# A Nanobody Against a Bacterial DUF3237 Protein

A tryptophan, set between two glycines on a β-strand, is the landmark of this site on a bacterial DUF3237 domain-containing protein. All structures and binding outcomes described here are computed predictions, not laboratory measurements.

Target sequence: MRDGIYRLRFQSPLGWGTGVLHIQGGRVWGGDGGFYYTGTQGHEGNRVTLEVRTYRHSQGRGLQTIFGQDEVHVRLIGTPDGDRIMCEGTADEVPGAQFIVELTWLTD

Starting nanobody: QVQLVESGGGLVQPGGRLRLSCAASGFTISSNVMQWYRQSPGTERELVAAIFGDDDETDYGDSVKGRFTISRDNAKTTVYLEMNSLKPEDTATYYCSAAIDSYLYWGRGTQVTVSS

Co-folded model of the target and the binder:
Amino acid sequence: MRDGIYRLRFQSPLGWGTGVLHIQGGRVWGGDGGFYYTGTQGHEGNRVTLEVRTYRHSQGRGLQTIFGQDEVHVRLIGTPDGDRIMCEGTADEVPGAQFIVELTWLTD
Amino acid sequence: QVQLVESGGGLVQPGGRLRLSCAASGFTISSNVMQWYRQSPGTERELVAAIFGDDDETDYGDSVKGRFTISRDNAKTTVYLEMNSLKPEDTATYYCSAAIDSYLYWGRGTQVTVSS
Repeated sequence: MRDGIYRLRFQSPLGWGTGVLHIQGGRVWGGDGGFYYTGTQGHEGNRVTLEVRTYRHSQGRGLQTIFGQDEVHVRLIGTPDGDRIMCEGTADEVPGAQFIVELTWLTD
Repeated sequence: QVQLVESGGGLVQPGGRLRLSCAASGFTISSNVMQWYRQSPGTERELVAAIFGDDDETDYGDSVKGRFTISRDNAKTTVYLEMNSLKPEDTATYYCSAAIDSYLYWGRGTQVTVSS
């Protein structure tokens, strides 16, 4: 997976959301105005893997979140296609929920 | 303050068409995901359509694909749902939604009823 800054689009059963990721040296950082993300990036054969945790950093108490909870641990696998990677996976805290993640490489 | 106000619902015959509008204020619609959901009595809300940020890519629920079109007018801060070939199964309350910083905001909804 190419290092750099990625546009993040993610879907849960509750809807689509957006954010930004920075991936460098197998590490992941990112966020949006309400949450930040940390994690690791790896490989499974020709596919890329992501293991990401989300944390609230701004108020929004009482509002529904795309994640369904304030803090989730998401596990993703995807296949690169040019600058775009479509991933799918699950969150440990929301059993049975399918997450879809689109990453688009923007810059190094 | 985020506000979403839907309009354009009503009673229509099968095969008919409607255009829903969602007037948005308190945030930039071109920078956020704008969505339409619907809910029938006794069911959970389901995603109908979404339109993404500044590239205008769209996503549709399987049951409406090819019949409904989401669009927006950034100058009017308004999101639209064009509904064509309406079926009785499309009868529901339609909600406009915005996803801002992973938080979901909802309008009050507009009723669409498809019956003869």

Numbering runs sequentially along each chain, without an antibody scheme. At the start, binder V33, F52 and D59 surround that tryptophan, target W16, while binder D55 and E57 form salt bridges with nearby target arginines. The binder's CDR3 loop lies along target L63 to I66, pairing backbone with backbone through its own S102 and L104.

## 1. A99K/Y103F/Y105F

Judged against the starting design, A99K/Y103F/Y105F confers greatly diminished predicted binding. Binder A99 originally grazes target W16, G17 and I66, binder Y103 hydrogen-bonds to target R56 and S58, and binder Y105 rests on target L63. The variant cannot be placed reliably. A long, charged lysine may fit poorly in the alanine's space, but two hydroxyls disappear at the same time, so the cause is uncertain. The starting design stays.

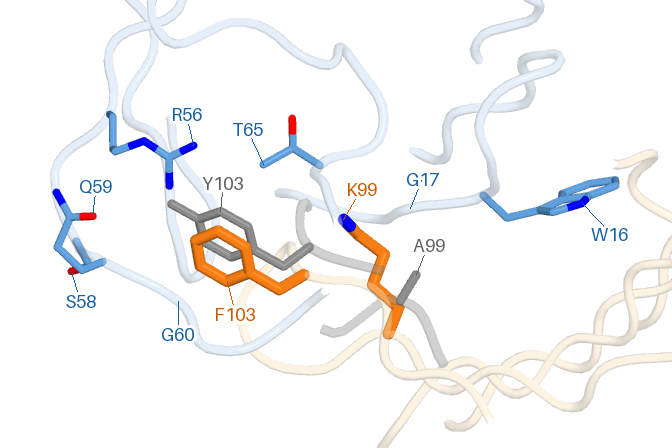
Binder edits Y103F and A99K, old side chains in gray and new in orange, with target residues including W16, G17, R56 and S58 in blue. These views use one predicted model apiece and draw its polar contacts as dashes; the text counts only contacts that most of the models share.

## 2. A50G/F52K

With A50G/F52K, the modelled complex seems far more loosely bound, and both edits are dropped. In the binder's CDR2, F52 lies against target R9 and W16, and A50 just reaches the same tryptophan. No dependable binding arrangement emerges afterward. Lysine replaces an aromatic face with a positive charge beside an arginine, while glycine removes a methyl group and loosens the backbone; either could be responsible.

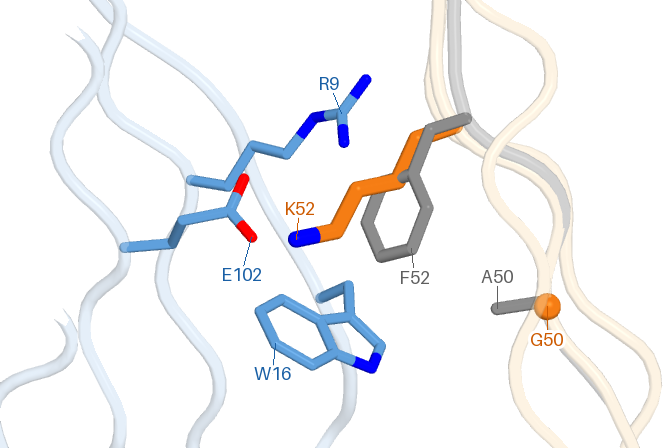
Binder edits F52K and A50G, laid onto the earlier design's pose, with target R9, W16 and E102.

## 3. Y105H

In prediction, Y105H seems to help binding. This CDR3 position leans on target L63 whether it holds tyrosine or the smaller, more polar histidine ring, so the contacts do not explain the gain. The variant becomes the best design so far.

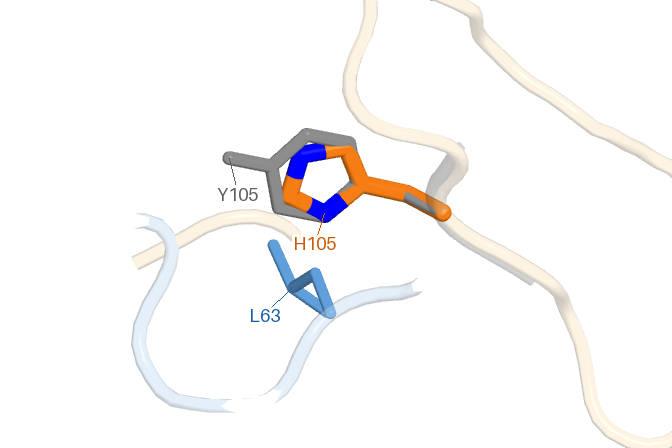
Binder edit Y105H beside target L63.

## 4. E57K/Y103L

Against the best design so far, E57K/Y103L is predicted to diminish binding and is not kept. Binder E57, in CDR2, forms salt bridges with target R7, R9 and R84; lysine pairs instead with target E102 and brings a like charge close to target R9. At binder position 103, leucine still touches target L63 and T65 but loses the tyrosine's contacts with target F35, R56, S58 and G60. Both the charge reversal and the reduced coverage plausibly contribute.

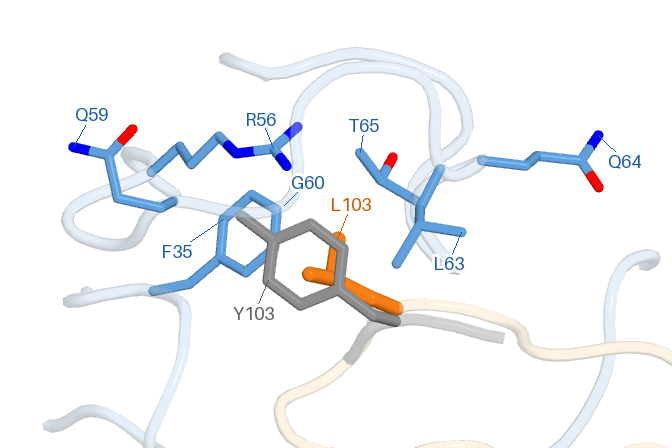
Binder edit Y103L with target F35, R56, G60, L63 and T65.

## 5. Y103F

With Y103F alone, the predicted complex seems about as tightly bound. Phenylalanine gives up the hydrogen bonds to target R56 and S58, yet preserves the ring's packing and also reaches target G34. This suggests that the ring matters more than its hydroxyl. The best design so far retains tyrosine.

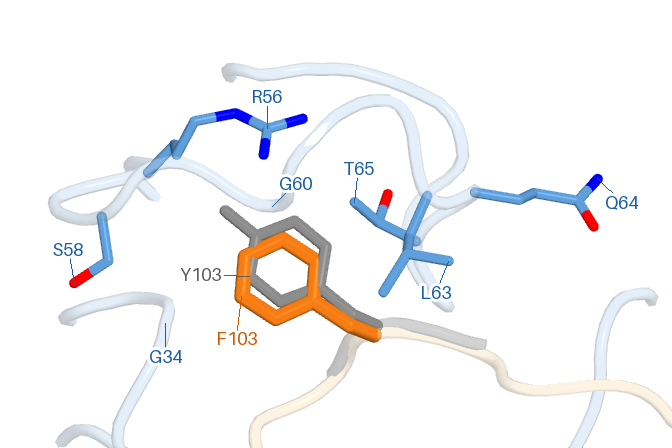
Binder edit Y103F with target G34, R56, S58, L63 and T65.

## 6. D101L

D101L seems to hurt predicted binding and is set aside. This CDR3 aspartate hydrogen-bonds to the backbone of target G33, despite the nearby negative charge of target D32. Leucine removes that repulsion, stays against target G33 and makes a backbone hydrogen bond with target G34. Meanwhile, binder Y103 exchanges its hold on target R56 for contacts with target Q59 and G60. The cost may come from this rearrangement, or from placing a hydrophobic group against a polar loop.

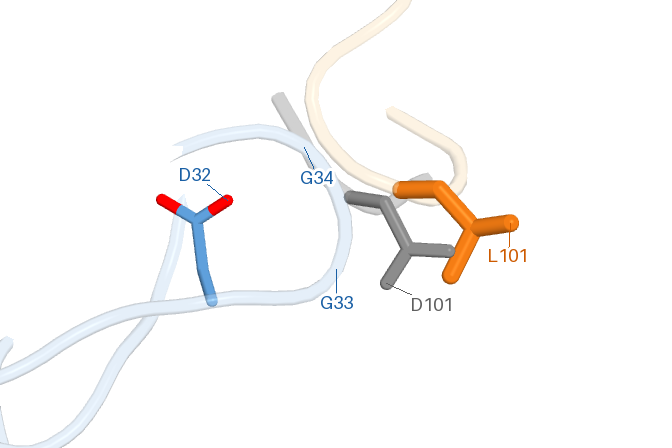
Binder edit D101L with target D32, G33 and G34.

## 7. D56G/A99N

Compared with the best design so far, D56G/A99N confers improved computed binding. Binder position 56, in CDR2, makes no lasting target contact in either form. In CDR3, A99 touches target I66, whereas asparagine hydrogen-bonds to the backbone of target W16; binder F52 also gains contact with target T18. A small amide satisfying the strand's backbone is an attractive explanation, although the glycine may contribute indirectly. Both edits are carried forward with Y105H.

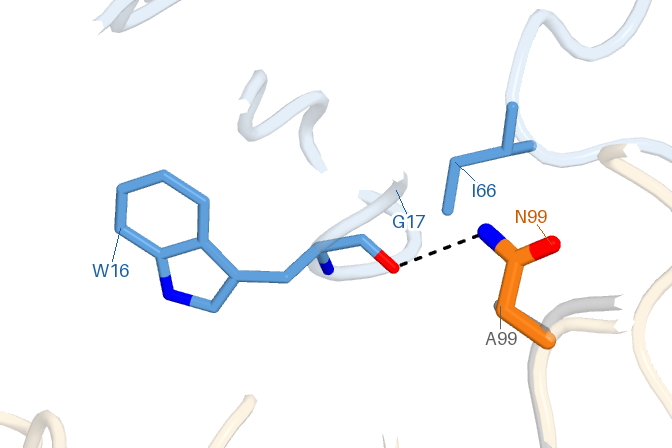
Binder edit A99N with target W16, G17 and I66.

## 8. V33I/Y103W/L104I

With V33I/Y103W/L104I, the complex is predicted to be much looser, and none of the edits is retained. Beforehand, V33 in the binder's CDR1 covers target W16 to T18, binder Y103 fits against the loop around target G60, and binder L104 contacts target L14 and Q64 to I66. The variant has no trustworthy placement. A bulkier ring or a β-branched neighbor could disturb the fit of CDR3, but their effects are not separated.

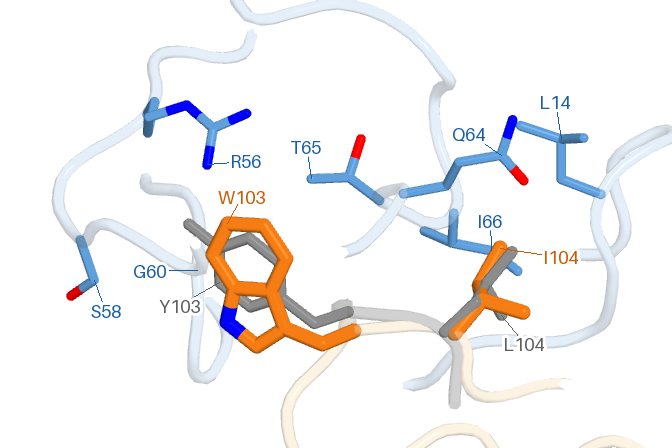
Binder edits Y103W and L104I with target L14, R56, G60, Q64 and I66.

## 9. V33I/E57D

V33I/E57D seems roughly neutral for predicted binding and is not adopted. Isoleucine covers target W16, G17 and T18 just as valine does. The shorter acid at binder position 57 keeps its salt bridge to target R9, losing both the attraction to target R84 and the repulsion from target E102. Those changes may offset each other.

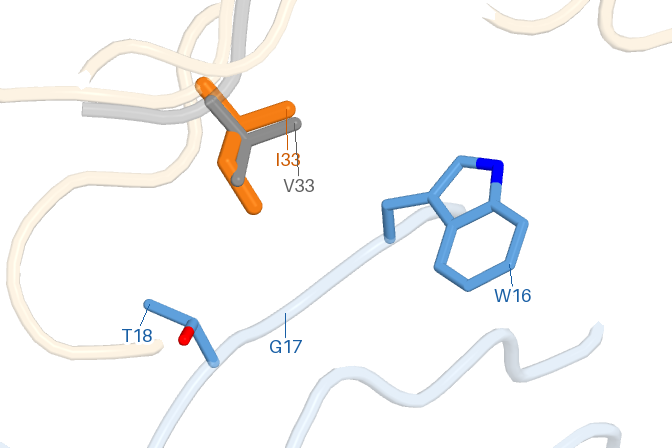
Binder edit V33I with target W16, G17 and T18.

## 10. V33I

Judged against the best design so far, V33I alone confers essentially no change in predicted binding. Its own partners remain the same. Elsewhere, binder F52 loses target T18, and binder D101 trades a hydrogen bond to target G33 for one to target G34. The strand apparently accommodates the extra carbon without rewarding it, and valine stays.

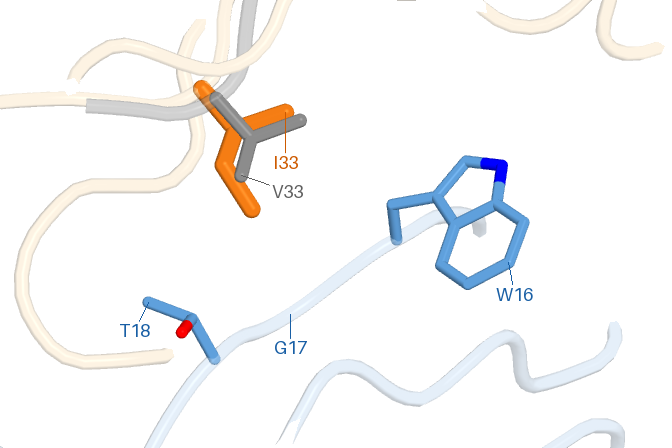
Binder edit V33I against the target strand from W16 to T18.

## 11. S31D/V33I/Y103F

With S31D/V33I/Y103F, the modelled complex seems about as tight as before. Binder position 31, in CDR1, has no persistent target partner as serine or aspartate, and binder I33 again preserves the valine's contacts. Binder F103 loses the hydrogen bonds to target S58 but remains against that loop and adds target Q59, consistent with a dispensable hydroxyl. The best design so far is unchanged.

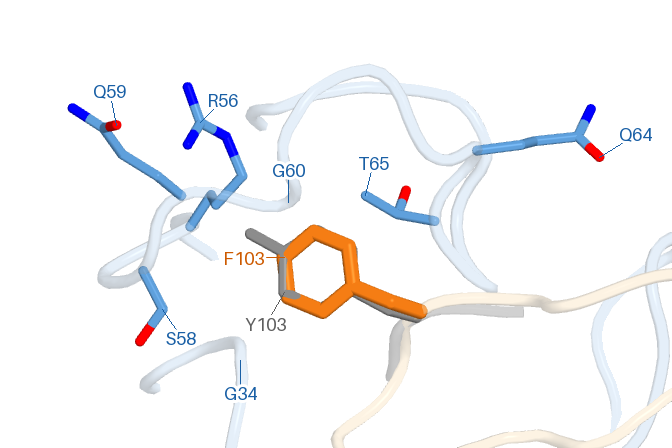
Binder edit Y103F with target R56, S58, Q59, G60 and T65.

## 12. A50W/N99L

A50W/N99L seems to hurt predicted binding severely and is discarded. Binder position 50 touches target W16 as either alanine or tryptophan. Leucine at binder position 99 contacts target G17 and I66 but forfeits the hydrogen bond to the target W16 backbone. That tryptophan also loses its packing with binder Q35 and its hydrogen bond with binder D59. Crowding by the new indole, loss of the amide, or both may upset its surroundings.

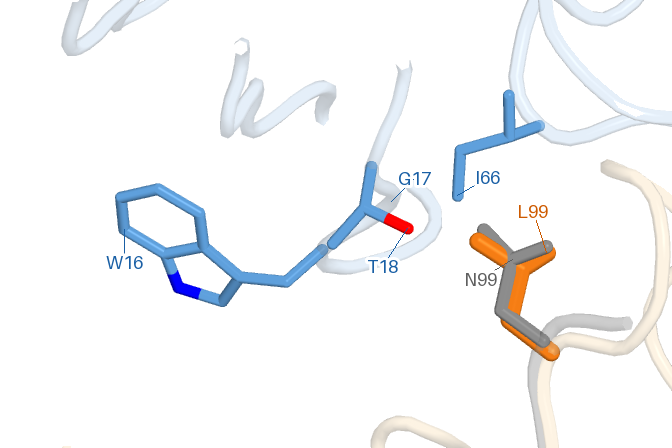
Binder edit N99L with target W16, G17, T18 and I66.

## 13. F52Q

Relative to the best design so far, F52Q confers sharply diminished predicted binding. Binder F52 spans target R9, W16 and T18, and with glutamine no convincing complex forms. Here a single edit accounts for the loss. A flat aromatic ring can lie against both arginine and tryptophan, a role that a flexible amide probably cannot fill. Phenylalanine stays.

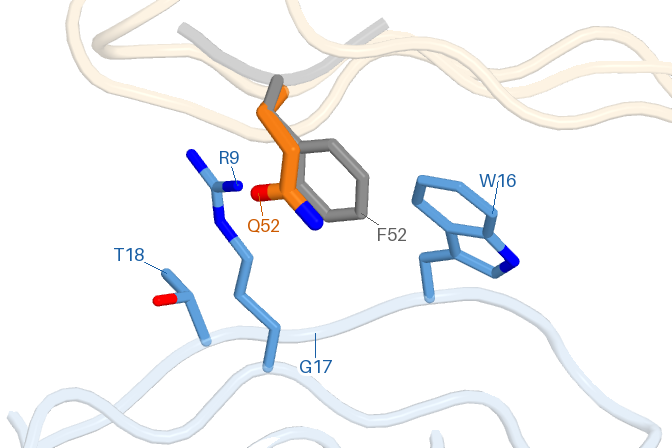
Binder edit F52Q with target R9, W16, G17 and T18.

## 14. D55G/L104P

With D55G/L104P, the computed complex seems far more loosely bound, and neither edit is kept. The variant's position on the target is uncertain. Glycine removes the CDR2 carboxylate that bridges target R7 and R9. Binder L104 packs on target L14 and I66 and pairs with the backbone of target Q64; proline, shorter and lacking an amide hydrogen, could compromise both roles. Either edit might suffice.

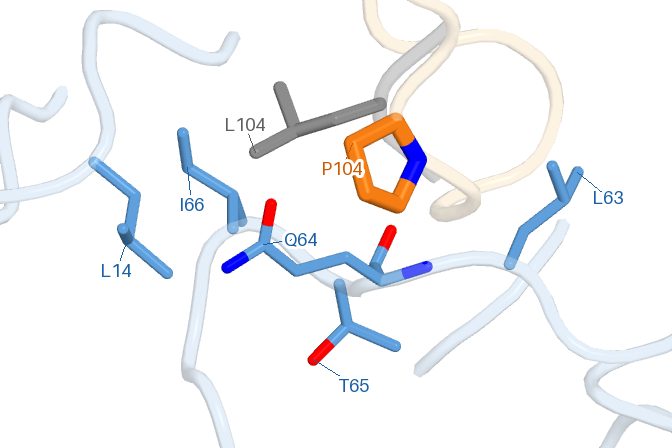
Binder edit L104P, laid onto the earlier design's pose, with target L14 and L63 to I66.

## 15. G56D/H105Y

G56D/H105Y, which restores two starting residues, seems to hurt modelled binding. Binder position 56 still has no regular target partner. Binder Y105 keeps target L63 and hydrogen-bonds to target R61, which also engages binder D101 and Y103. However, binder Y103 loses its packing on target R56 and its bond to the target S58 backbone. The new contacts may come at the expense of a better-seated ring, though an indirect effect of G56D remains possible. Glycine and histidine are retained.

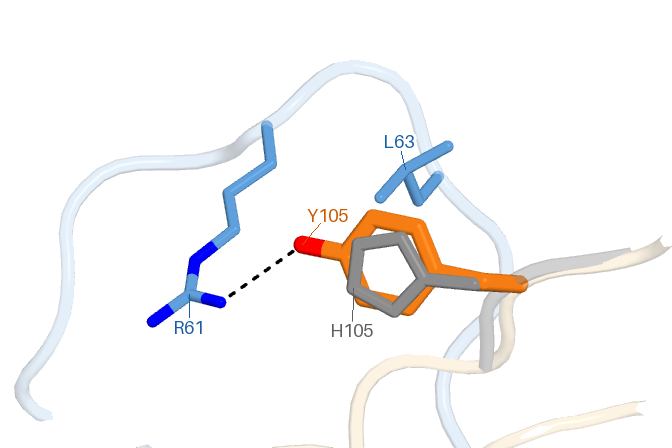
Binder edit H105Y with target R61 and L63.

## 16. S31D/E57D/Y103F

Judged against the best design so far, S31D/E57D/Y103F confers improved predicted binding, and all three edits are carried forward. Binder D31 makes no sustained contact. Binder D57 keeps target R9 while parting from target R84 and E102, and binder F103 trades hydrogen bonds to target S58 for contact with target Q59. In the binder's framework, L47 now meets target G15 and W16. Each edit has already appeared in a neutral variant, so the gain seems to depend on the combination; the contacts do not settle why.

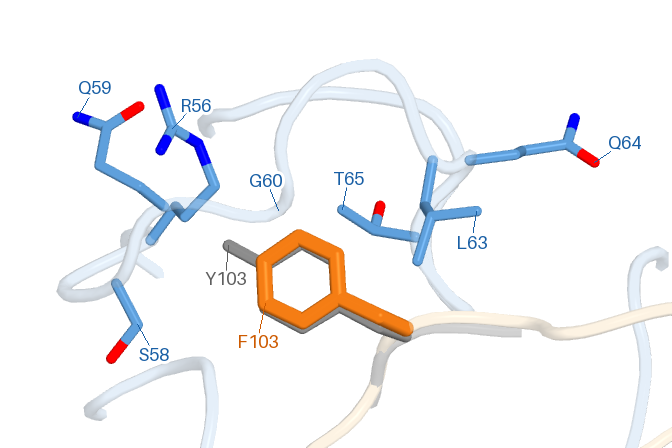
Binder edit Y103F with target R56, S58, Q59, L63 and T65.

## 17. V33S

With V33S, the predicted complex seems much more loosely bound. Binder V33 rests on target W16, and the serine variant finds no reliable placement. Since isoleucine is tolerated here, the likely requirement is a hydrophobic surface against the indole, which small, polar serine cannot supply. Valine is kept.

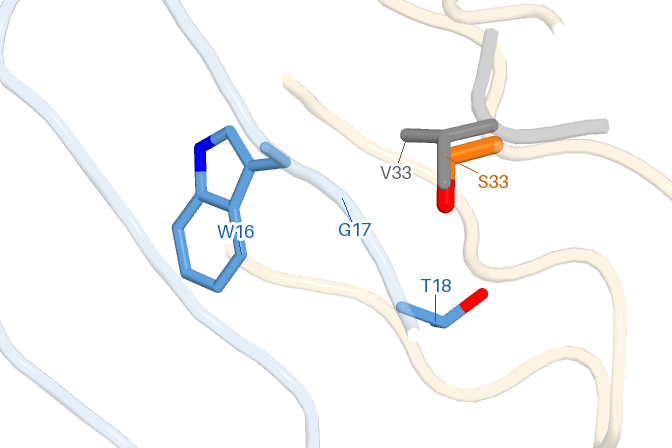
Binder edit V33S with target W16, G17 and T18.

## What the target asks of a binder

The best design overall is variant 16, carrying S31D/D56G/E57D/A99N/Y103F/Y105H. Its predicted binding is far better than that of the start, although the interface is modelled with only moderate confidence.

Final nanobody: QVQLVESGGGLVQPGGRLRLSCAASGFTISDNVMQWYRQSPGTERELVAAIFGDDGDTDYGDSVKGRFTISRDNAKTTVYLEMNSLKPEDTATYYCSANIDSFLHWGRGTQVTVSS

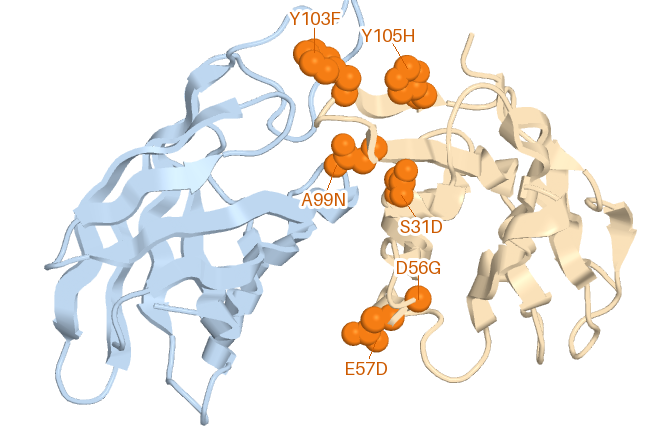
The whole final complex, target in pale blue and binder in pale orange, with side chains that differ from the start as orange spheres.

The predictions favor a close enclosure of target W16: an aromatic ring at binder position 52 and valine or isoleucine at 33. Polar replacements at these positions are heavily penalized. Binder Q35, D59 and N99 add hydrogen bonds to the tryptophan, while binder A50 supplies a small nonpolar contact, though the preferences at 50 and 99 rest on combined edits. Opposite target R7 and R9, the favored designs keep acids at binder positions 55 and 57.

Along the target loops, the predictions favor phenylalanine or tyrosine at binder position 103, aspartate over leucine at 101, and histidine over tyrosine at 105, with binder S102 and L104 maintaining the backbone pairing. Binder changes to treat cautiously, each seen only in combinations that fare worse, include removing or reversing the acidic charges at 55 and 57, glycine or tryptophan at 50, lysine or leucine at 99, leucine or tryptophan at 103, and isoleucine or proline at 104.